# Changing a nanobody against an Aspergillus protein

Our target was a carboxymuconolactone decarboxylase-like domain-containing protein from Aspergillus, possibly just one domain of it. Its site was a helical surface mixing hydrophobic, polar and charged side chains.

Here is the target: MSRFPAIPPDQQTAEQSLVEPSARHIFSHLPPEVQWQGSSGVILGPYSPLYYTPSIIKPWFSFAYSIGSQPHVTAREKELAILATLAEHKAPYVQYAHSHSARAAGFSQEQIAQALQGQQQQPPAGLSDAEQAVYMAALAMARSRGPISTEDFDTAVAALGREKVAELAHVVGGYMYVCLLSNLANEEVPDGGVVGEEDGRVDE

And here is the starting nanobody: QVQLVESGGGLVQVGGSLRLSCVVSGSDDTLFLIGWYRQAPGKRREMVADIFFDGGTSYAGSVKGRFTISRDNAKKTSYLQMNNVKPEDTGVYYCRLLDDGDYWGQGTQVTVSS

Predicted structure:
Amino acid sequence: MSRFPAIPPDQQTAEQSLVEPSARHIFSHLPPEVQWQGSSGVILGPYSPLYYTPSIIKPWFSFAYSIGSQPHVTAREKELAILATLAEHKAPYVQYAHSHSARAAGFSQEQIAQALQGQQQQPPAGLSDAEQAVYMAALAMARSRGPISTEDFDTAVAALGREKVAELAHVVGGYMYVCLLSNLANEEVPDGGVVGEEDGRVDE
Amino acid sequence: QVQLVESGGGLVQVGGSLRLSCVVSGSDDTLFLIGWYRQAPGKRREMVADIFFDGGTSYAGSVKGRFTISRDNAKKTSYLQMNNVKPEDTGVYYCRLLDDGDYWGQGTQVTVSS
């Protein structure tokens, strides 16, 4: 049973009515095989709790959209930062969805599995220098429990520049929030399987 | 005090084009989500197209590739460009603003004739 049950459309406030079309818009940019609506009529991932905090809905989606349109981080770099965040802040549905997005961005299943392991000395094989720096910076941010060290900061800025480092912080922080909401909601993960690192498919 | 006024409806021949406009007044902020809906006689009101404040769009399958939604934030106006219209496009077209409130216009009639 859903922890945050669906609200019938005719009982939603104006702000609540924004959640489904806004989520559909986000999912329209993901591979079409990514399922985002569950058997109980709830929206999977981080979205079902949002119905219970109406004043957060608009700013939450505005921020989510802004992360996706940042000018310096590429689509591949964004997915790497998300996978690094998932390595630290496990979230089964988010991992399911973004394993598919990472595959669509051209990462192999092996690279995705390596990224999800979160080992600083073994980042995914076959990354460009910039991509490797992105992954390592994102992992350091995701793990931080206090200030980012001067060494980690200087290394990231030297490789990527301040604009991209700041954009990565928004991706990492945004996906820590997404993971928290998704884990709080604990909605089902499609296809009955564990998320995508070695086998997110049921076709075998 | 938020008001939505549609215009541009009328009679159009099959295969023709028509452009609807929706002017929003009384809003003080972002027009977060503007939608166009239609209702044919004897049928339920259905979504036609949506456009978000950032320009992102969605379309019903029945109109995809034929209709284009757009917005002009400076004029607080949304447009629905209807191309290659079909008899099933006949109906009353409503503009909707979904933001802090849920607001509807009065509708504009579109009639597709052969």

Every structure and binding outcome you'll meet was computed; none was measured. Numbering is sequential along each chain, not by an antibody scheme.

At the start, binder F32 and L33 in CDR1 rested on target L18. In CDR2, binder F52 and F53 shared target Y65, and in CDR3, binder D99 and D100 formed salt bridges with target K58. A script chose the changes, always applying them to the best binder so far, which we'll call the parent.

## G56->L and D99->G

This design behaved as a severely compromised binder in the predictions. It could not be placed reliably on the target. Binder D99 had paired with target K58, and glycine offered no charge, though the added bulk at binder position 56 may also have mattered.

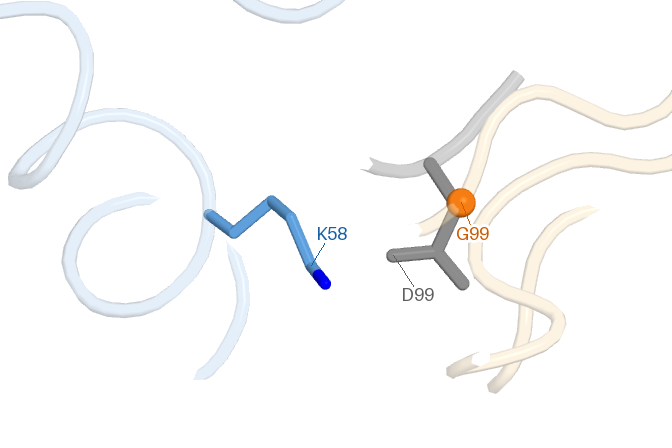
D99->G laid onto the parent's pose near target K58, with the old side chain gray, the new orange and the target blue. Each close-up shows one of several predicted models, with close polar atoms joined by dashes; some don't hold up in repeat predictions, and the text doesn't count them.

## F53->W and G56->D

If these changes went in, binding was expected to weaken greatly. Binder F53 had lain against target S62 and Y65, while binder G56 grazed target H25. Larger residues may have crowded that surface, but no dependable pose emerged to tell us.

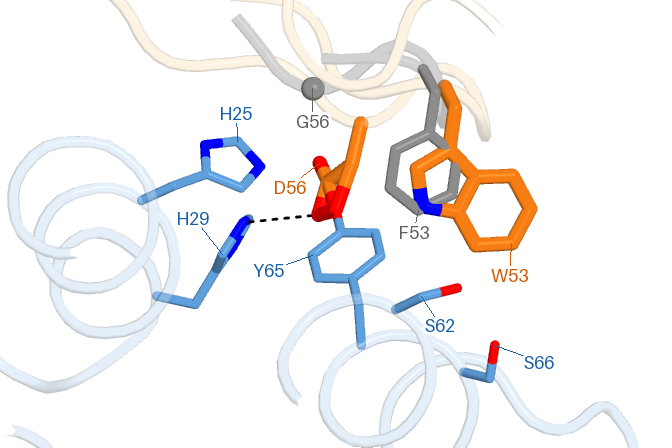
F53->W and G56->D with target H25, H29, S62, Y65 and S66.

## S58->Y and L98->R

These substitutions enhanced predicted affinity. Binder S58 had lacked a steady partner, whereas tyrosine reached target R24. Binder L98 had covered target A14, S17 and L18; arginine kept L18 and hydrogen-bonded to the S17 backbone, as its long stem and polar tip allow. Either change could have helped, and both entered the new parent.

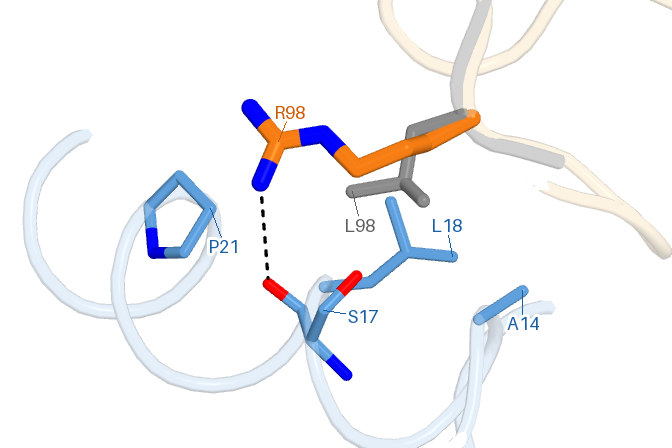
L98->R with target A14, S17, L18 and P21.

## T30->N and T57->A

These changes hurt modelled binding. Neither position held a steady target contact, before or after. Elsewhere, binder D29 gained a salt bridge to target K58, and binder Y58 left target R24 to lean on and hydrogen-bond with H25. The contacts don't clearly explain the loss.

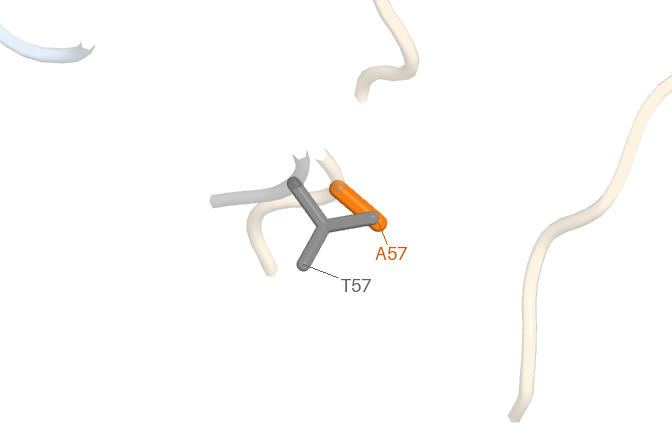
T57->A, with no target residue near enough to draw.

## F52->L and R98->S

We evaluated this pair, and the prediction was strongly unfavorable. Binder F52 had spanned target P21, S22 and H25; leucine met H25 and Y65 instead. Binder S98 kept target L18 but lost the S17 backbone bond. Shorter side chains probably fitted less well, even though binder Y58 gained target S28.

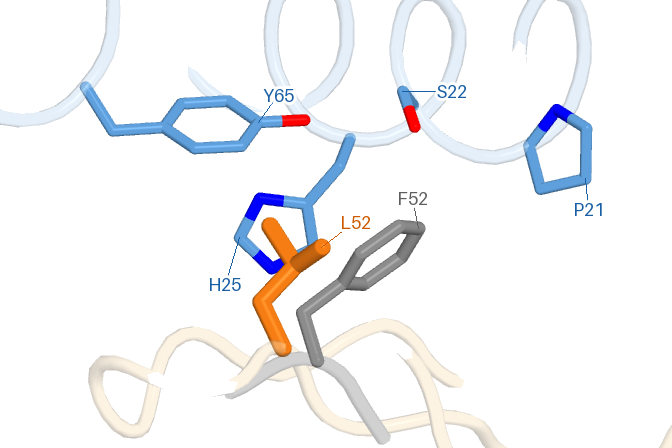
F52->L with target P21, S22, H25 and Y65.

## G56->D and G101->L

This design was modelled as a much poorer binder. Yet binder D56 hydrogen-bonded to target H25 and H29, where glycine had only brushed H25, and binder position 101 still just skimmed target A14. Perhaps burying a charge, or giving up glycine's backbone freedom, cost more than the bonds repaid.

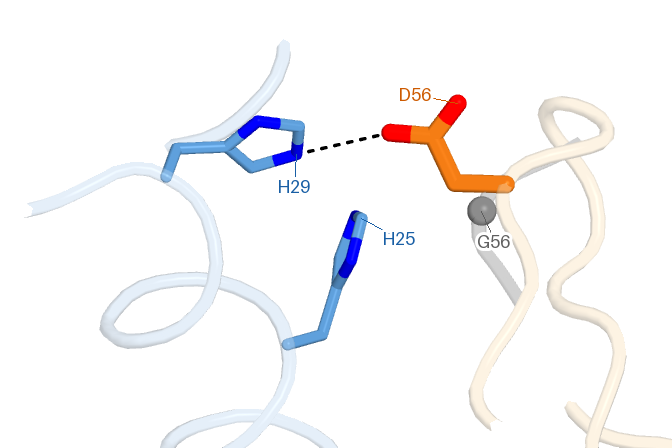
G56->D with target H25 and H29.

## F53->L and R98->L

With these changes introduced, binding was predicted to weaken. Binder L53 lost the ring's hold on target S62 and Y65. Binder L98 lay against target A14, S17 and L18, but its side chain could not donate arginine's hydrogen bond. Either loss might account for the result.

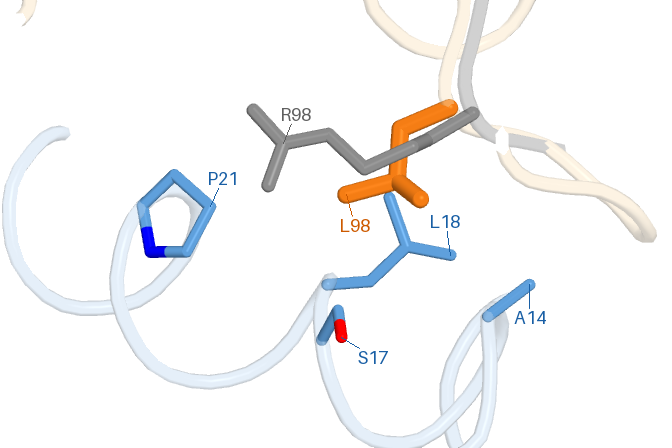
R98->L with target A14, S17, L18 and P21.

## G56->L and Y58->V

These substitutions sharply reduced computed affinity. Both new side chains settled against target H25, while binder position 58 lost target R24 and binder R98 lost its bond to target S17. Crowding around that histidine may have disturbed the fit farther away.

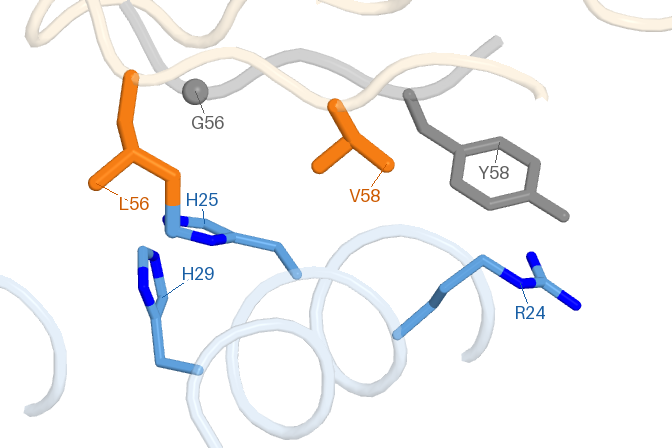
G56->L and Y58->V with target R24, H25 and H29.

## F32->T and D99->W

These changes hurt predicted binding. Binder T32 let go of target L18 and K58. Binder W99 traded the salt bridge for contacts with target L18, K58, F61 and Y65, plus a backbone hydrogen bond to K58. The pose shifted, parting binder L33 from target L18 and binder F53 from target S62. Tryptophan's broad surface apparently could not cover the losses.

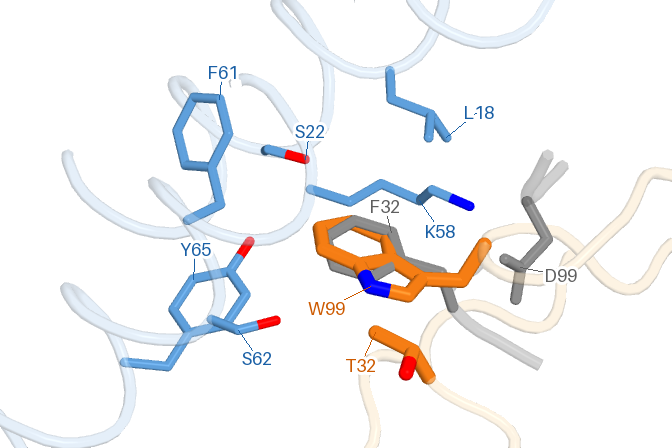
F32->T and D99->W with target L18, K58, F61 and Y65.

## D54->M and D99->Y

For this pair, the computed verdict was strongly unfavorable. No trustworthy pose was found. Binder D54 had only skirted target H25 and Y65, so losing binder D99's attraction to target K58 is a tempting explanation, but we can't separate the changes.

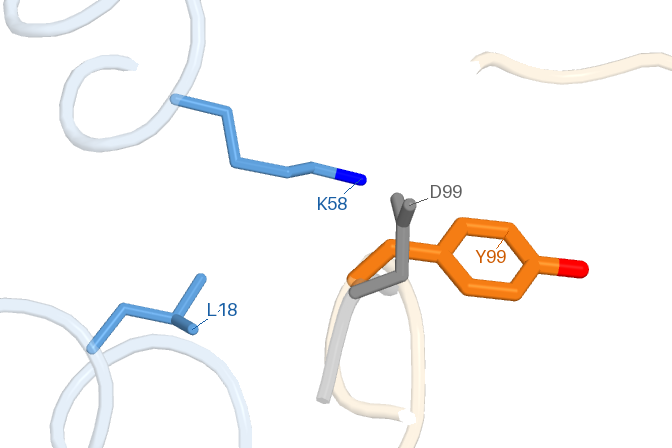
D99->Y with target L18 and K58.

## F32->D and D102->F

This design came out as a far weaker binder in the modelling, and its placement was uncertain. Binder F32 had rested on target L18 and K58, and binder D102 on target A14. A charge beside that leucine, or a ring beside that alanine, may have been hard to accommodate.

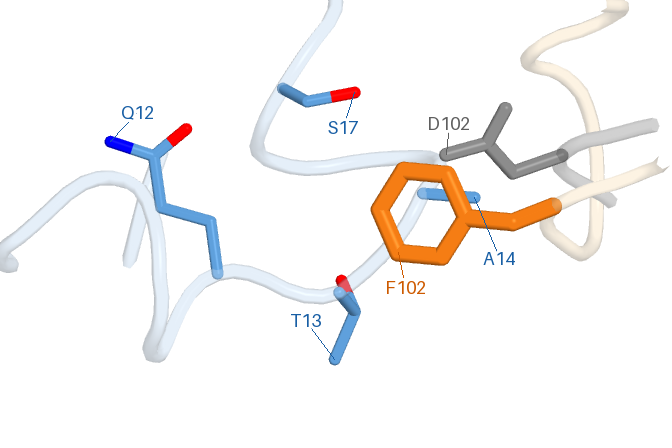
D102->F with target Q12, T13, A14 and S17.

## D54->Y and T57->A

With these changes in place, binding was expected to improve. Binder position 54 went from glancing contacts to laying a ring on target S62 and Y65, taking over S62 from binder F53. Binder A57 merely grazed target H25, and binder Y58 gained target S28. Aromatic packing is a plausible reason, though it wasn't isolated. This design became the parent.

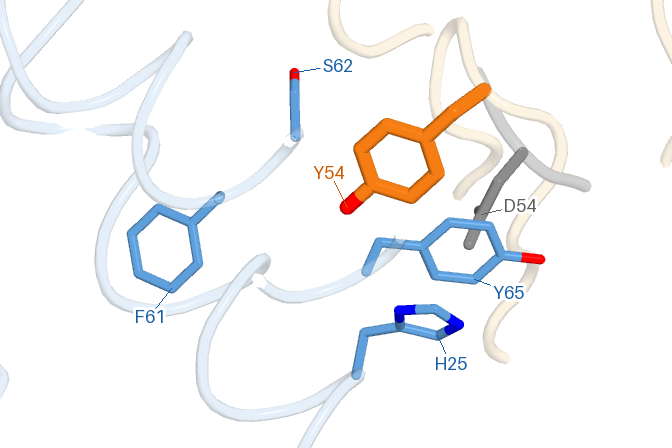
D54->Y with target H25, F61, S62 and Y65.

## A57->D and D100->N

These substitutions were about neutral for predicted affinity, so the parent stayed. Binder position 57 still hardly met target H25. Binder N100 replaced the salt bridge to target K58 with a hydrogen bond, but also removed a like charge near target E15. Those effects may have cancelled.

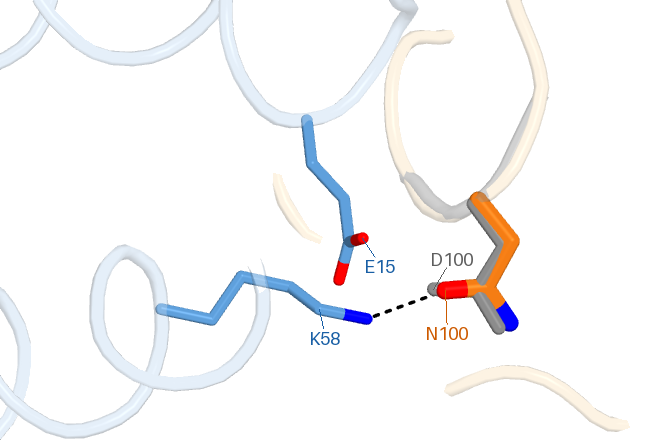
D100->N with target E15 and K58.

## Y58->G and D100->Q

These changes set computed binding back. Without its ring, binder position 58 lost target R24 and S28. Binder Q100 only brushed target A14, E15 and K58, with no salt bridge. Relieving the repulsion apparently wasn't enough to compensate.

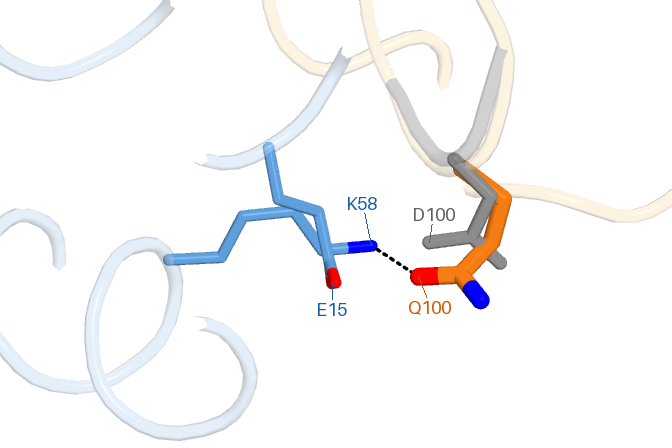
D100->Q with target E15 and K58.

## Y54->E and Y58->N

Here the prediction for binding was heavily unfavorable. Binder E54 kept target Y65 but lost S62. Binder N58 exchanged target R24 and S28 for a hydrogen bond to the P21 backbone. Although binder F52 regained target Y65, smaller polar groups seemed poor substitutes for the rings.

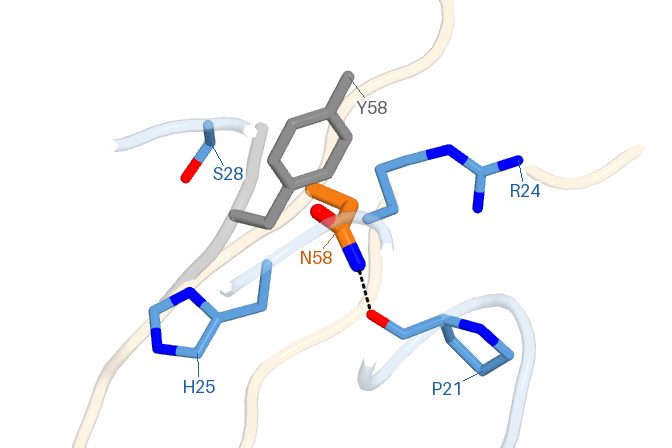
Y58->N with target P21, R24, H25 and S28.

## Y58->E and D102->M

This design behaved as a weaker binder in the calculations. Binder E58 hydrogen-bonded to target H25 and S28 but left R24, while binder M102 sat on target A14 as aspartate had. That suggests, without proving, that the missing tyrosine mattered.

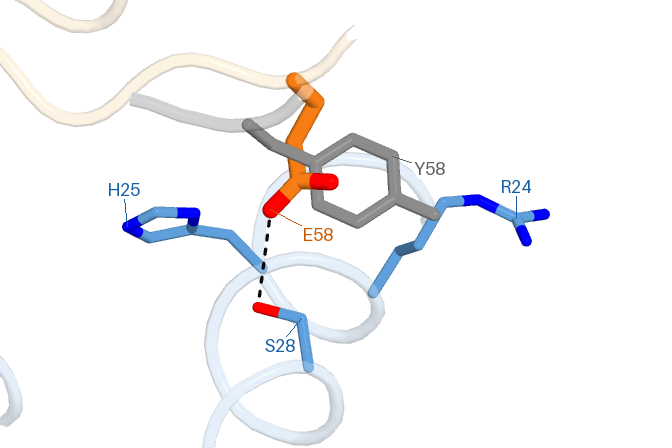
Y58->E with target R24, H25 and S28.

## Y58->S and R98->L

If these starting residues were restored, binding was predicted to weaken. Binder S58 gave up target R24 and S28 for a hydrogen bond to H25. Binder L98 covered target A14, S17 and L18 without the backbone bond. So the tyrosine and arginine, as a pair, seemed to matter in this parent too.

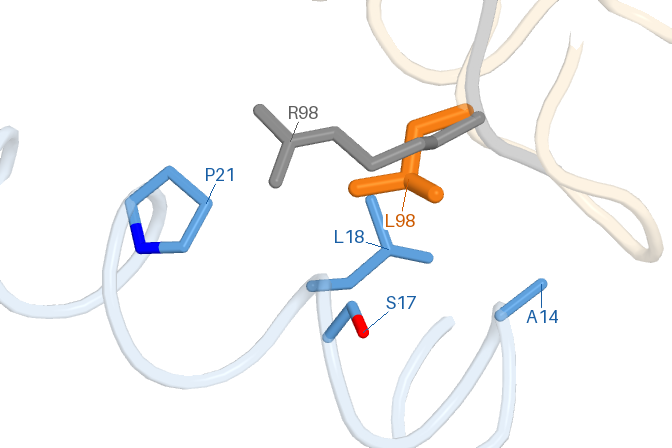
R98->L with target A14, S17, L18 and P21.

## What this target wants

The best design carried S58->Y, L98->R, D54->Y and T57->A. It was predicted to bind far better than the start, with a confidently modelled interface.

Here is its sequence: QVQLVESGGGLVQVGGSLRLSCVVSGSDDTLFLIGWYRQAPGKRREMVADIFFYGGAYYAGSVKGRFTISRDNAKKTSYLQMNNVKPEDTGVYYCRLRDDGDYWGQGTQVTVSS

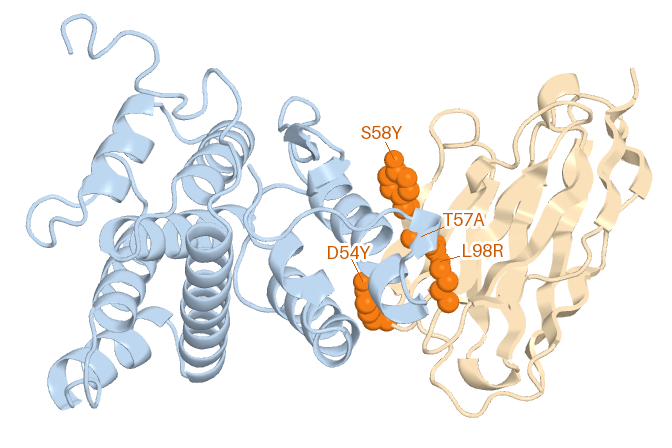
The final complex, with the target pale blue, the binder pale orange and the changed side chains as orange spheres.

So what should you take away? The predictions favored a hydrophobic center, with binder F32 and L33 on target L18, and binder F52 on target S22 and H25. Around it they favored tyrosines: binder Y54 against target S62 and Y65, and binder Y58 against target R24 and S28.

In CDR3, they favored a long hydrogen-bond donor, binder R98, reaching the target S17 backbone, and an acid, binder D99, facing target K58. Binder position 100 tolerated aspartate or asparagine, both of which engaged that lysine.

Because changes came in pairs, advice on single positions remains inference. Still, the predictions argued against putting leucine or aspartate in place of binder G56, removing binder D99's charge, or trading the interface rings for smaller side chains, even ones that added hydrogen bonds.